# Mutational analysis of a minibinder against a UspA family protein

The target was a nucleotide-binding universal stress protein of the UspA family from Paracoccus seriniphilus.

Target sequence: MYDDILLPVDPESVTASSRAIETAVRLARDHAAVLHVLSVVPRLGRYAANIFPEDFAEKNAEAVKHRLEQVGADIALPAERLRLHVATGSVYDEIITLSRKAEIDLIVLASHRPELSDYLLGPNAARVVRHADCSVMVVRG

Starting binder sequence: MSYVPGFVKVGGRTLFIVDDPDGNLIIVPENAKKGETPDEFLERALKEDGSRFERMSEEEFDELLEEAFS

In silico complex, binder last:
Amino acid sequence: MYDDILLPVDPESVTASSRAIETAVRLARDHAAVLHVLSVVPRLGRYAANIFPEDFAEKNAEAVKHRLEQVGADIALPAERLRLHVATGSVYDEIITLSRKAEIDLIVLASHRPELSDYLLGPNAARVVRHADCSVMVVRG
Amino acid sequence: MSYVPGFVKVGGRTLFIVDDPDGNLIIVPENAKKGETPDEFLERALKEDGSRFERMSEEEFDELLEEAFS
């Protein structure tokens, strides 16, 4: 049975992840697993960092955290089985990093593209599949 | 015996390709980290069918992933 499940979620488009969320929540419930929900904030490029206030990255991460908490409030799991994660960096790198740090048993990825809001676009999703140390489920839409 | 799950050798390791009952695609690395894992599912499939895993080329695997994420 799975102990720890990782679900990456696009903080800008929760509806694009809704089938993957439903699947991951069902699996977490059925396996009595901890569900880790991860949103990744892109790192500012060199020139963009010169334009924005020094604390922009911290404030943006807080905004993403608030959106992720709203998603989590709708998840029907006990609070002790739900962990919310916000990271800054590339989506692929942060998925792999968290999967190893938290000893994830299963990564749940969405494959459906209803409106071109793919959070983890195909080449990066395929990289997760190739490099993960755990099982990867691709939820079809 | 209505279908045969596959495997592919990529980057010096083996990945197993399994369909779940709901039609989702599951990719299982041969040395998956423990917990209650898809390894139990794969072990049952391997023991029931033995050498039933079909070899997939890396090119075929790339195409499978492109279709799954397109």

All structures and binding effects described here were computed by a prediction model, and none was measured experimentally.

## Round 1: positions 28 and 36

The binder mutations p.Val28Ile and p.Glu36Val left predicted affinity essentially unchanged, so the starting sequence remained the working design. In the third strand, either residue at position 28 only grazed target Ser135. Loop position 36 traded a faint contact with target Met1 for similarly faint ones with Tyr2 and Ser135.

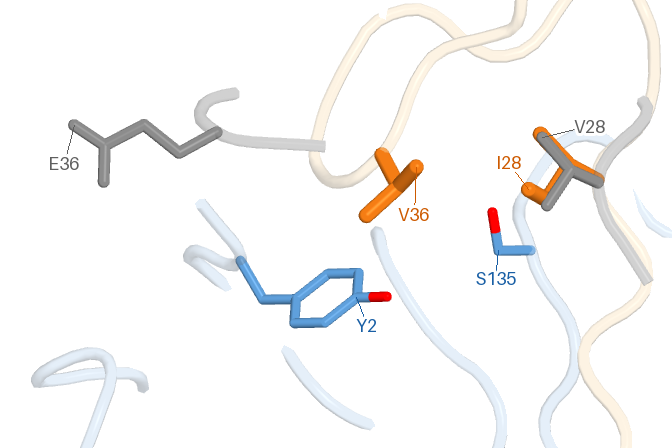
Mutations p.Glu36Val and p.Val28Ile near target Tyr2 and Ser135, with the old binder overlaid on the new pose (old side chains gray, new orange, target residues blue). The close-ups each come from a single predicted structure, whose polar contacts are dashed; some don't hold up in repeat predictions, and the text doesn't count them.

## Round 2: positions 29, 31, 36 and 65

Combining p.Pro29Gln, p.Asn31Ile, p.Glu36Leu and p.Leu65Ile caused a large predicted loss and was not retained. The model could not place this variant reliably. Pro29 had rested against target Cys134 and helical Leu65 against target Ala126 and Val129, making these likelier causes than the peripheral loop positions.

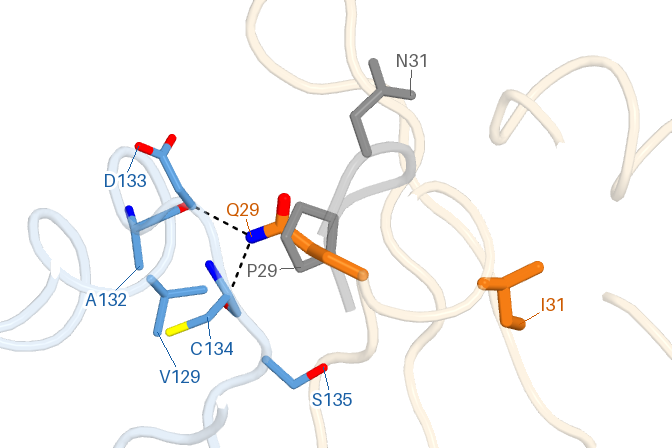
Mutations p.Pro29Gln and p.Asn31Ile with target Val129 and Ala132 to Ser135.

## Round 3: position 56

With p.Met56Ile, predicted affinity held steady, and the working design was kept. Neither side chain at this loop position made lasting contact with the target.

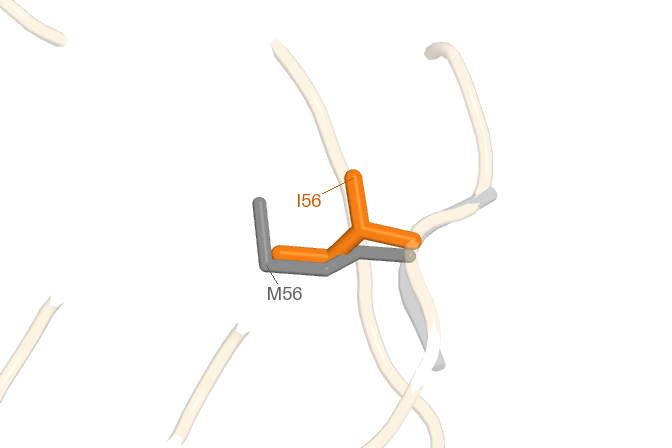
Mutation p.Met56Ile, with no target residue close enough to draw.

## Round 4: positions 15, 32, 33 and 69

Predicted affinity fell sharply with p.Leu15Glu, p.Ala32Val, p.Lys33Asn and p.Phe69Val, and the set was discarded. In the binder helix, Phe69 had covered target Leu109, Ala125, Val129 and Val138. The smaller valine no longer packed against Leu109 or Val129, although it met Gly122 and formed a backbone hydrogen bond with His112. Underfilling this hydrophobic patch plausibly contributed. Position 33 also lost its backbone bond to target Asp133, and Glu15 put a charge near target Val129.

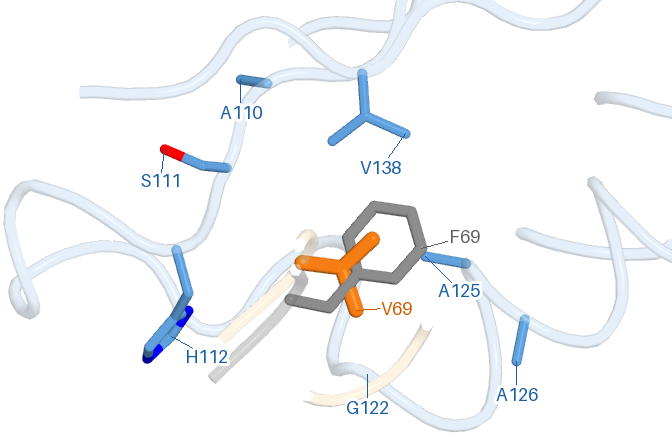
Mutation p.Phe69Val among target residues including His112, Gly122, Ala125 and Val138.

## Round 5: positions 15 and 65

The pair p.Leu15Ser and p.Leu65Lys was predicted to destabilize the complex severely and was dropped. No dependable binding mode emerged. Leu15, in the second strand, had only brushed target Val129 and Arg130. Lysine at position 65 would bring positive charge onto nonpolar target Ala126 and Val129, beside Arg130, which probably suited the site poorly.

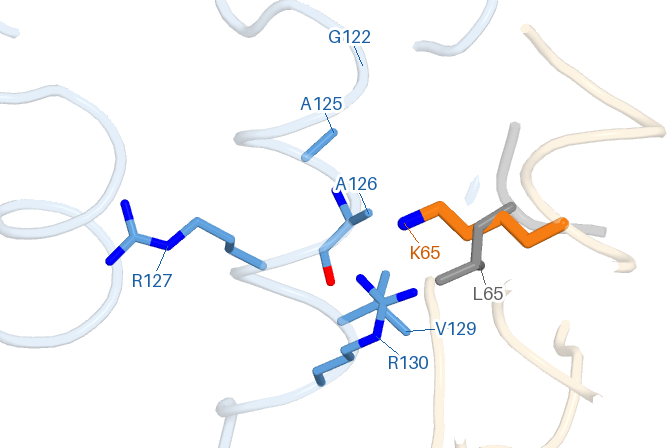
Mutation p.Leu65Lys overlaid on the earlier design's pose, near target Ala126, Val129 and Arg130.

## Round 6: positions 24 and 33

The variant carrying p.Asn24Val and p.Lys33His was expected to be a weaker binder and was set aside. In the third strand, Asn24 had lain against target Met137 and Val139 and hydrogen-bonded to the Arg140 backbone. Valine, lacking the amide, made only a backbone bond with target Val138, while His33 lost touch with target Asp133. New contacts elsewhere, including a salt bridge from binder Asp19 to target Arg140, apparently did not compensate.

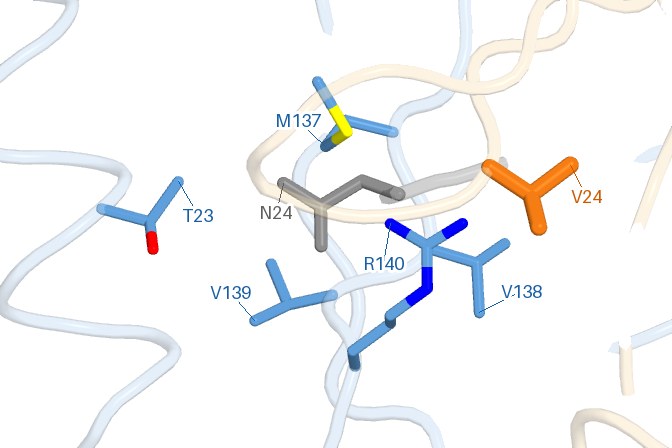
Mutation p.Asn24Val beside target Met137 to Arg140.

## Round 7: positions 13, 36, 61 and 68

Together, p.Arg13Phe, p.Glu36Asp, p.Phe61Trp and p.Ala68Ser lowered predicted affinity greatly, and none was kept. The variant had no credible docked arrangement. From the second strand, Arg13 had hydrogen-bonded to the backbone of target Arg130 and Ala132, which a phenylalanine side chain cannot do. Ala68 had made a backbone bond to target Ser111, whereas Glu36 and Phe61 had been marginal. Their separate contributions were unresolved.

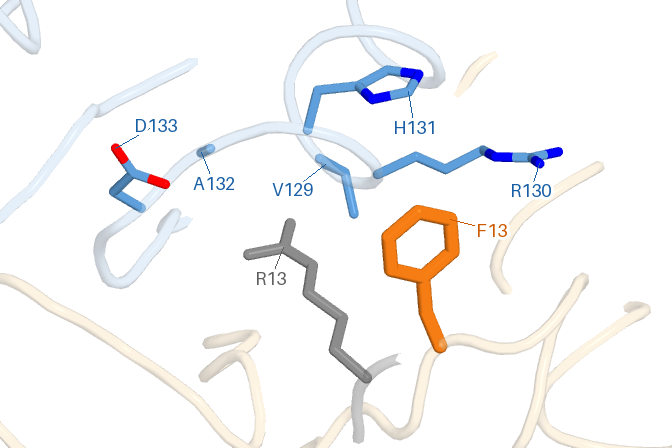
Mutation p.Arg13Phe with target Val129 to Asp133.

## Round 8: positions 11, 31, 33 and 39

The loop mutations p.Gly11Glu, p.Asn31Arg, p.Lys33Pro and p.Asp39Glu produced no clear predicted gain or loss and were not adopted. Glu11 skimmed target Arg130 and His131, while Arg31 and Glu39 had no steady partners. Pro33 gave up the backbone bond to target Asp133, suggesting that this bond was dispensable, although a new salt bridge from binder Asp19 to target Arg140 may have offset its loss.

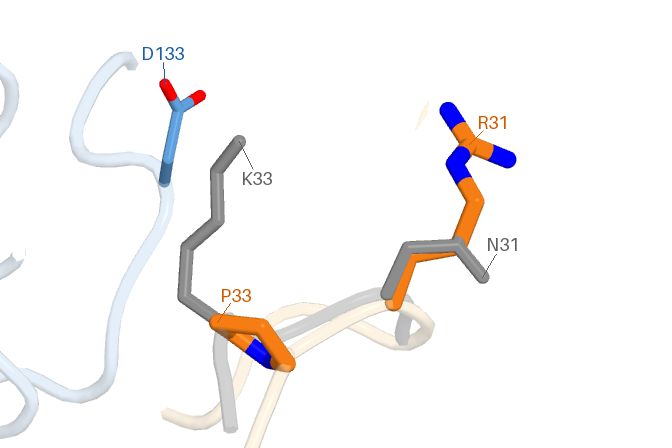
Mutations p.Lys33Pro and p.Asn31Arg near target Asp133.

## Round 9: positions 30 and 68

Predicted affinity rose with p.Glu30Arg and p.Ala68Leu, and this variant became the working design. Where alanine had offered a backbone bond to target Ser111, leucine bonded to the His112 backbone and packed against Val138 and Arg140. Binder Leu25 lost its packing on target Val138, but Leu65 and Phe69 extended their contacts with the target helix. Loop position 30 had no steady contact before or after, so the larger nonpolar side chain at 68 was the likelier, though unisolated, cause.

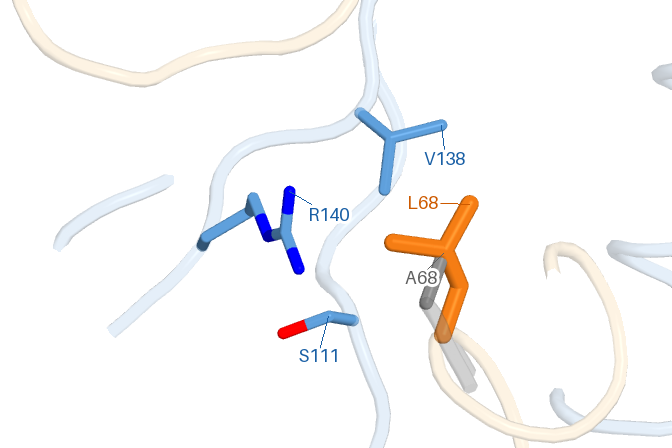
Mutation p.Ala68Leu with target Ser111, Val138 and Arg140.

## Round 10: positions 3, 19, 28 and 56

Adding p.Tyr3Lys, p.Asp19Glu, p.Val28Ile and p.Met56Ile increased predicted affinity, and all four were carried forward. The longer Glu19, in the second strand, just reached the oppositely charged target Arg140, against which binder Leu25 now packed. Ile28 still only grazed target Ser135, and positions 3 and 56 stayed off the interface. These modest changes did not single out a cause.

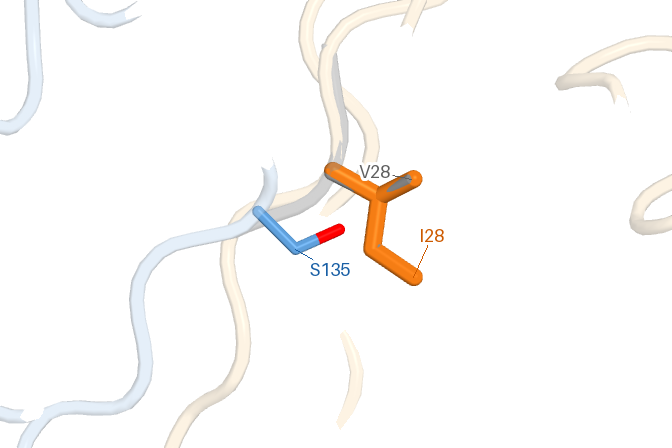
Mutation p.Val28Ile beside target Ser135.

## Round 11: positions 13 and 28

A predicted loss followed p.Arg13Tyr and p.Ile28His, leaving the working design as it was. His28 gained a hydrogen bond to target Ser135, but Tyr13 preserved neither arginine's bonds to the target backbone nor its packing on His131. As in round 7, an aromatic ring seemed a poor substitute for a flexible hydrogen-bond donor.

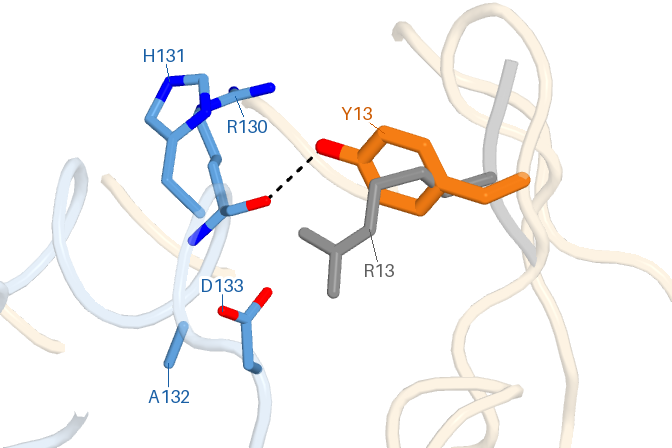
Mutation p.Arg13Tyr near target Arg130 to Asp133.

## Round 12: position 5

The single mutation p.Pro5Ile was predicted to stabilize the complex and entered the working design. Neither residue at this first-strand position held a target contact, although binder Arg13 gained a bond to the backbone of target His131. Isoleucine generally suits strands better than proline, so the effect may have come through the binder's own fold.

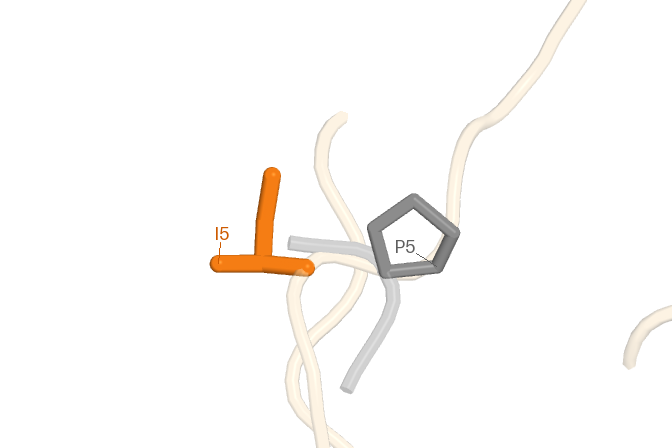
Mutation p.Pro5Ile, with no target residue within drawing range.

## Round 13: position 55

Predicted affinity was about the same with p.Arg55Lys, which was not taken up. The swap conserved the charge of a loop residue outside the interface. Binder Arg13 lost its bond to target His131, suggesting that this bond alone did not explain the previous round.

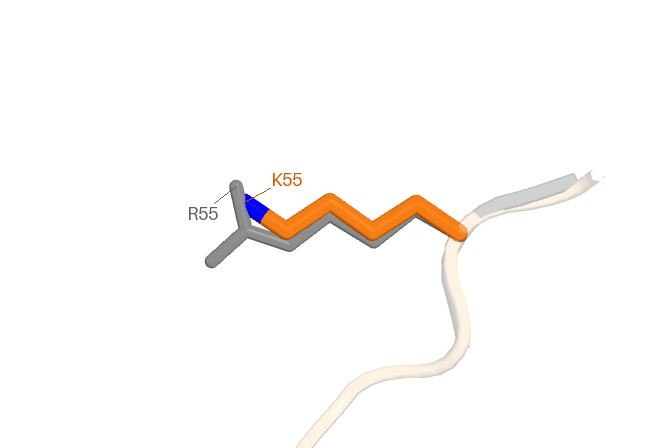
Mutation p.Arg55Lys, with no target residue near enough to show.

## Round 14: positions 7 and 54

Introducing p.Phe7Tyr and p.Glu54Lys made little difference to predicted affinity, and the working design stood. Neither the strand position nor the loop position engaged the target before or after. The bond from binder Arg13 to target His131 again disappeared without evident cost.

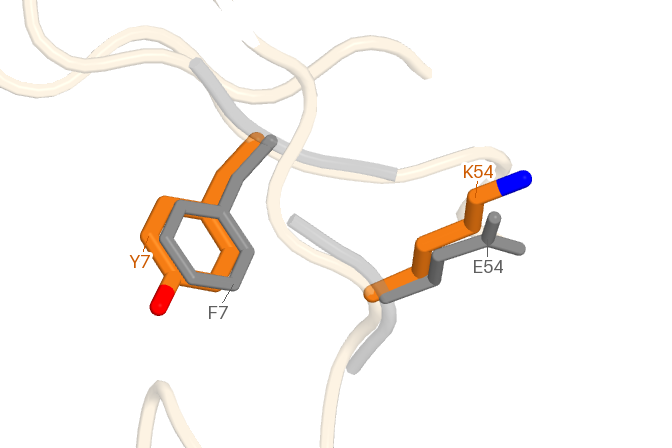
Mutations p.Phe7Tyr and p.Glu54Lys, with no target residue close enough to appear.

## Round 15: positions 19, 28, 32 and 62

Predicted affinity decreased with p.Glu19Asp, p.Ile28Val, p.Ala32Ile and p.Asp62Glu, so the set was rejected. Helical position 62 kept its salt bridge to target Arg130, and positions 28 and 32 remained peripheral. However, the shorter Asp19 fell away from target Arg140, binder Leu25 stopped packing on that arginine, and binder Phe69 lost target Leu109. This mirrored round 10 at Arg140, hinting that contact there mattered.

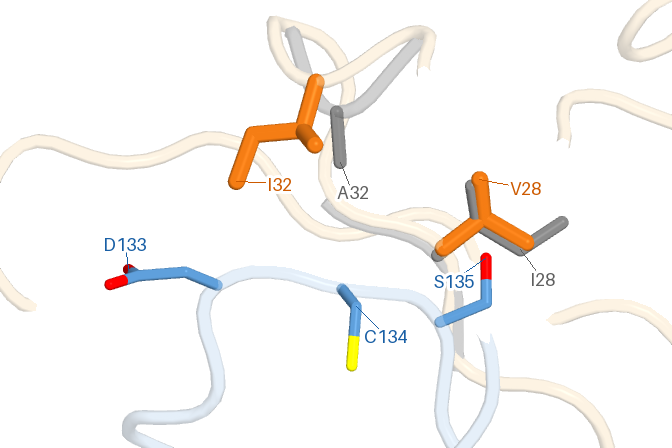
Mutations p.Ala32Ile and p.Ile28Val near target Asp133, Cys134 and Ser135.

## Round 16: positions 25 and 26

The third-strand mutations p.Leu25Phe and p.Ile26Leu were predicted to destabilize the complex and were not kept. Position 25 retained its backbone bond with target Val138 and its packing on Arg140, and position 26 still met target Met137. Elsewhere, binder Lys34 lost a bond to the target Glu103 backbone, while binder Asn24 regained one to target Arg140. The contacts offered no clear explanation.

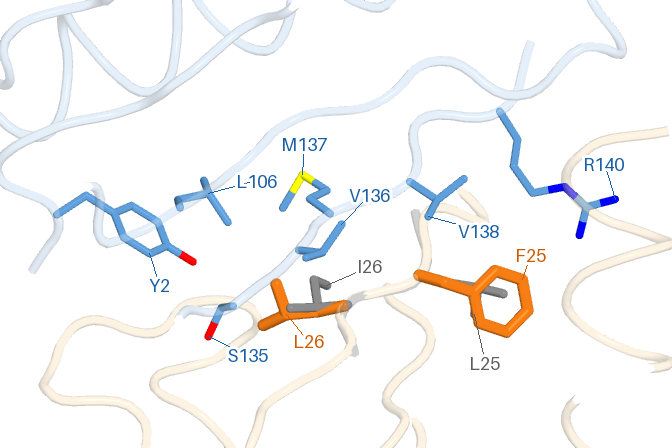
Mutations p.Leu25Phe and p.Ile26Leu along target Ser135 to Val138 and Arg140.

## Round 17: positions 15, 24, 69 and 70

With p.Leu15Tyr, p.Asn24Gln, p.Phe69His and p.Ser70Asn, the variant was expected to be a much weaker binder and was discarded. Gln24 and Asn70 preserved their predecessors' contacts, and Tyr15 and Gln24 added bonds to the target backbone. The polar His69, however, met only target Gly122, abandoning the hydrophobic patch that phenylalanine had covered. The binder shifted, and its Arg13 and Leu25 lost target His131 and Arg140, respectively. As in round 4, position 69 was the leading suspect.

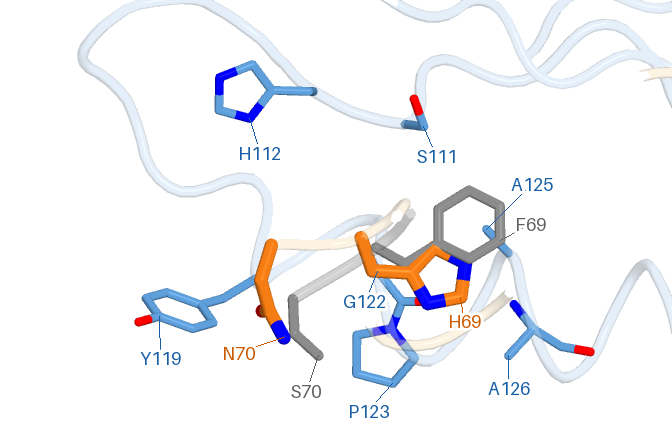
Mutations p.Phe69His and p.Ser70Asn near target Ser111, His112, Gly122 and Ala125.

## Final design and target preferences

The best design came from round 12 and carried p.Tyr3Lys, p.Pro5Ile, p.Asp19Glu, p.Val28Ile, p.Glu30Arg, p.Met56Ile and p.Ala68Leu. Its predicted affinity was far above that of the starting design, and its interface was modelled with confidence.

Final binder sequence: MSKVIGFVKVGGRTLFIVEDPDGNLIIIPRNAKKGETPDEFLERALKEDGSRFERISEEEFDELLEELFS

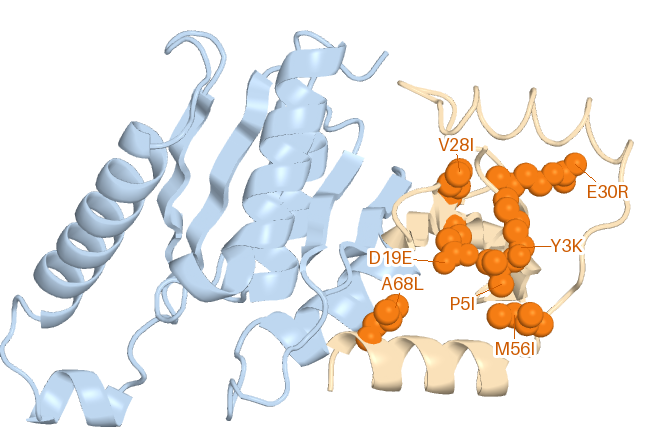
The final complex, with the target pale blue, the binder pale orange and side chains that differ from the start as orange spheres.

The predictions favored a binder strand paired with the target's, with Leu25 and Ile27 bonding to the backbone of target Val138 and Val136. Binder Asn24, Ile26 and Pro29 added packing against target Cys134, Met137 and Val139. On the binder helix, they favored large nonpolar side chains: Leu65 against target Ala126 and Val129, Leu68 against Val138 and Arg140, and Phe69 across the patch around Leu109, Ala125 and Val129.

Around this core, the preferred design used Arg13 to hydrogen-bond to the target backbone from Arg130 to Ala132. Its acidic Asp22 and Asp62 paired with target Arg26 and Arg130, and its Lys34 with target Asp105. Away from the interface, isoleucine was favored over proline at binder position 5.

The predictions argued against aromatics at binder position 13, smaller or polar residues at 69, and replacing Leu65, Asn24 or the Leu25 and Ile26 pair, although each of these changes was tested only alongside others.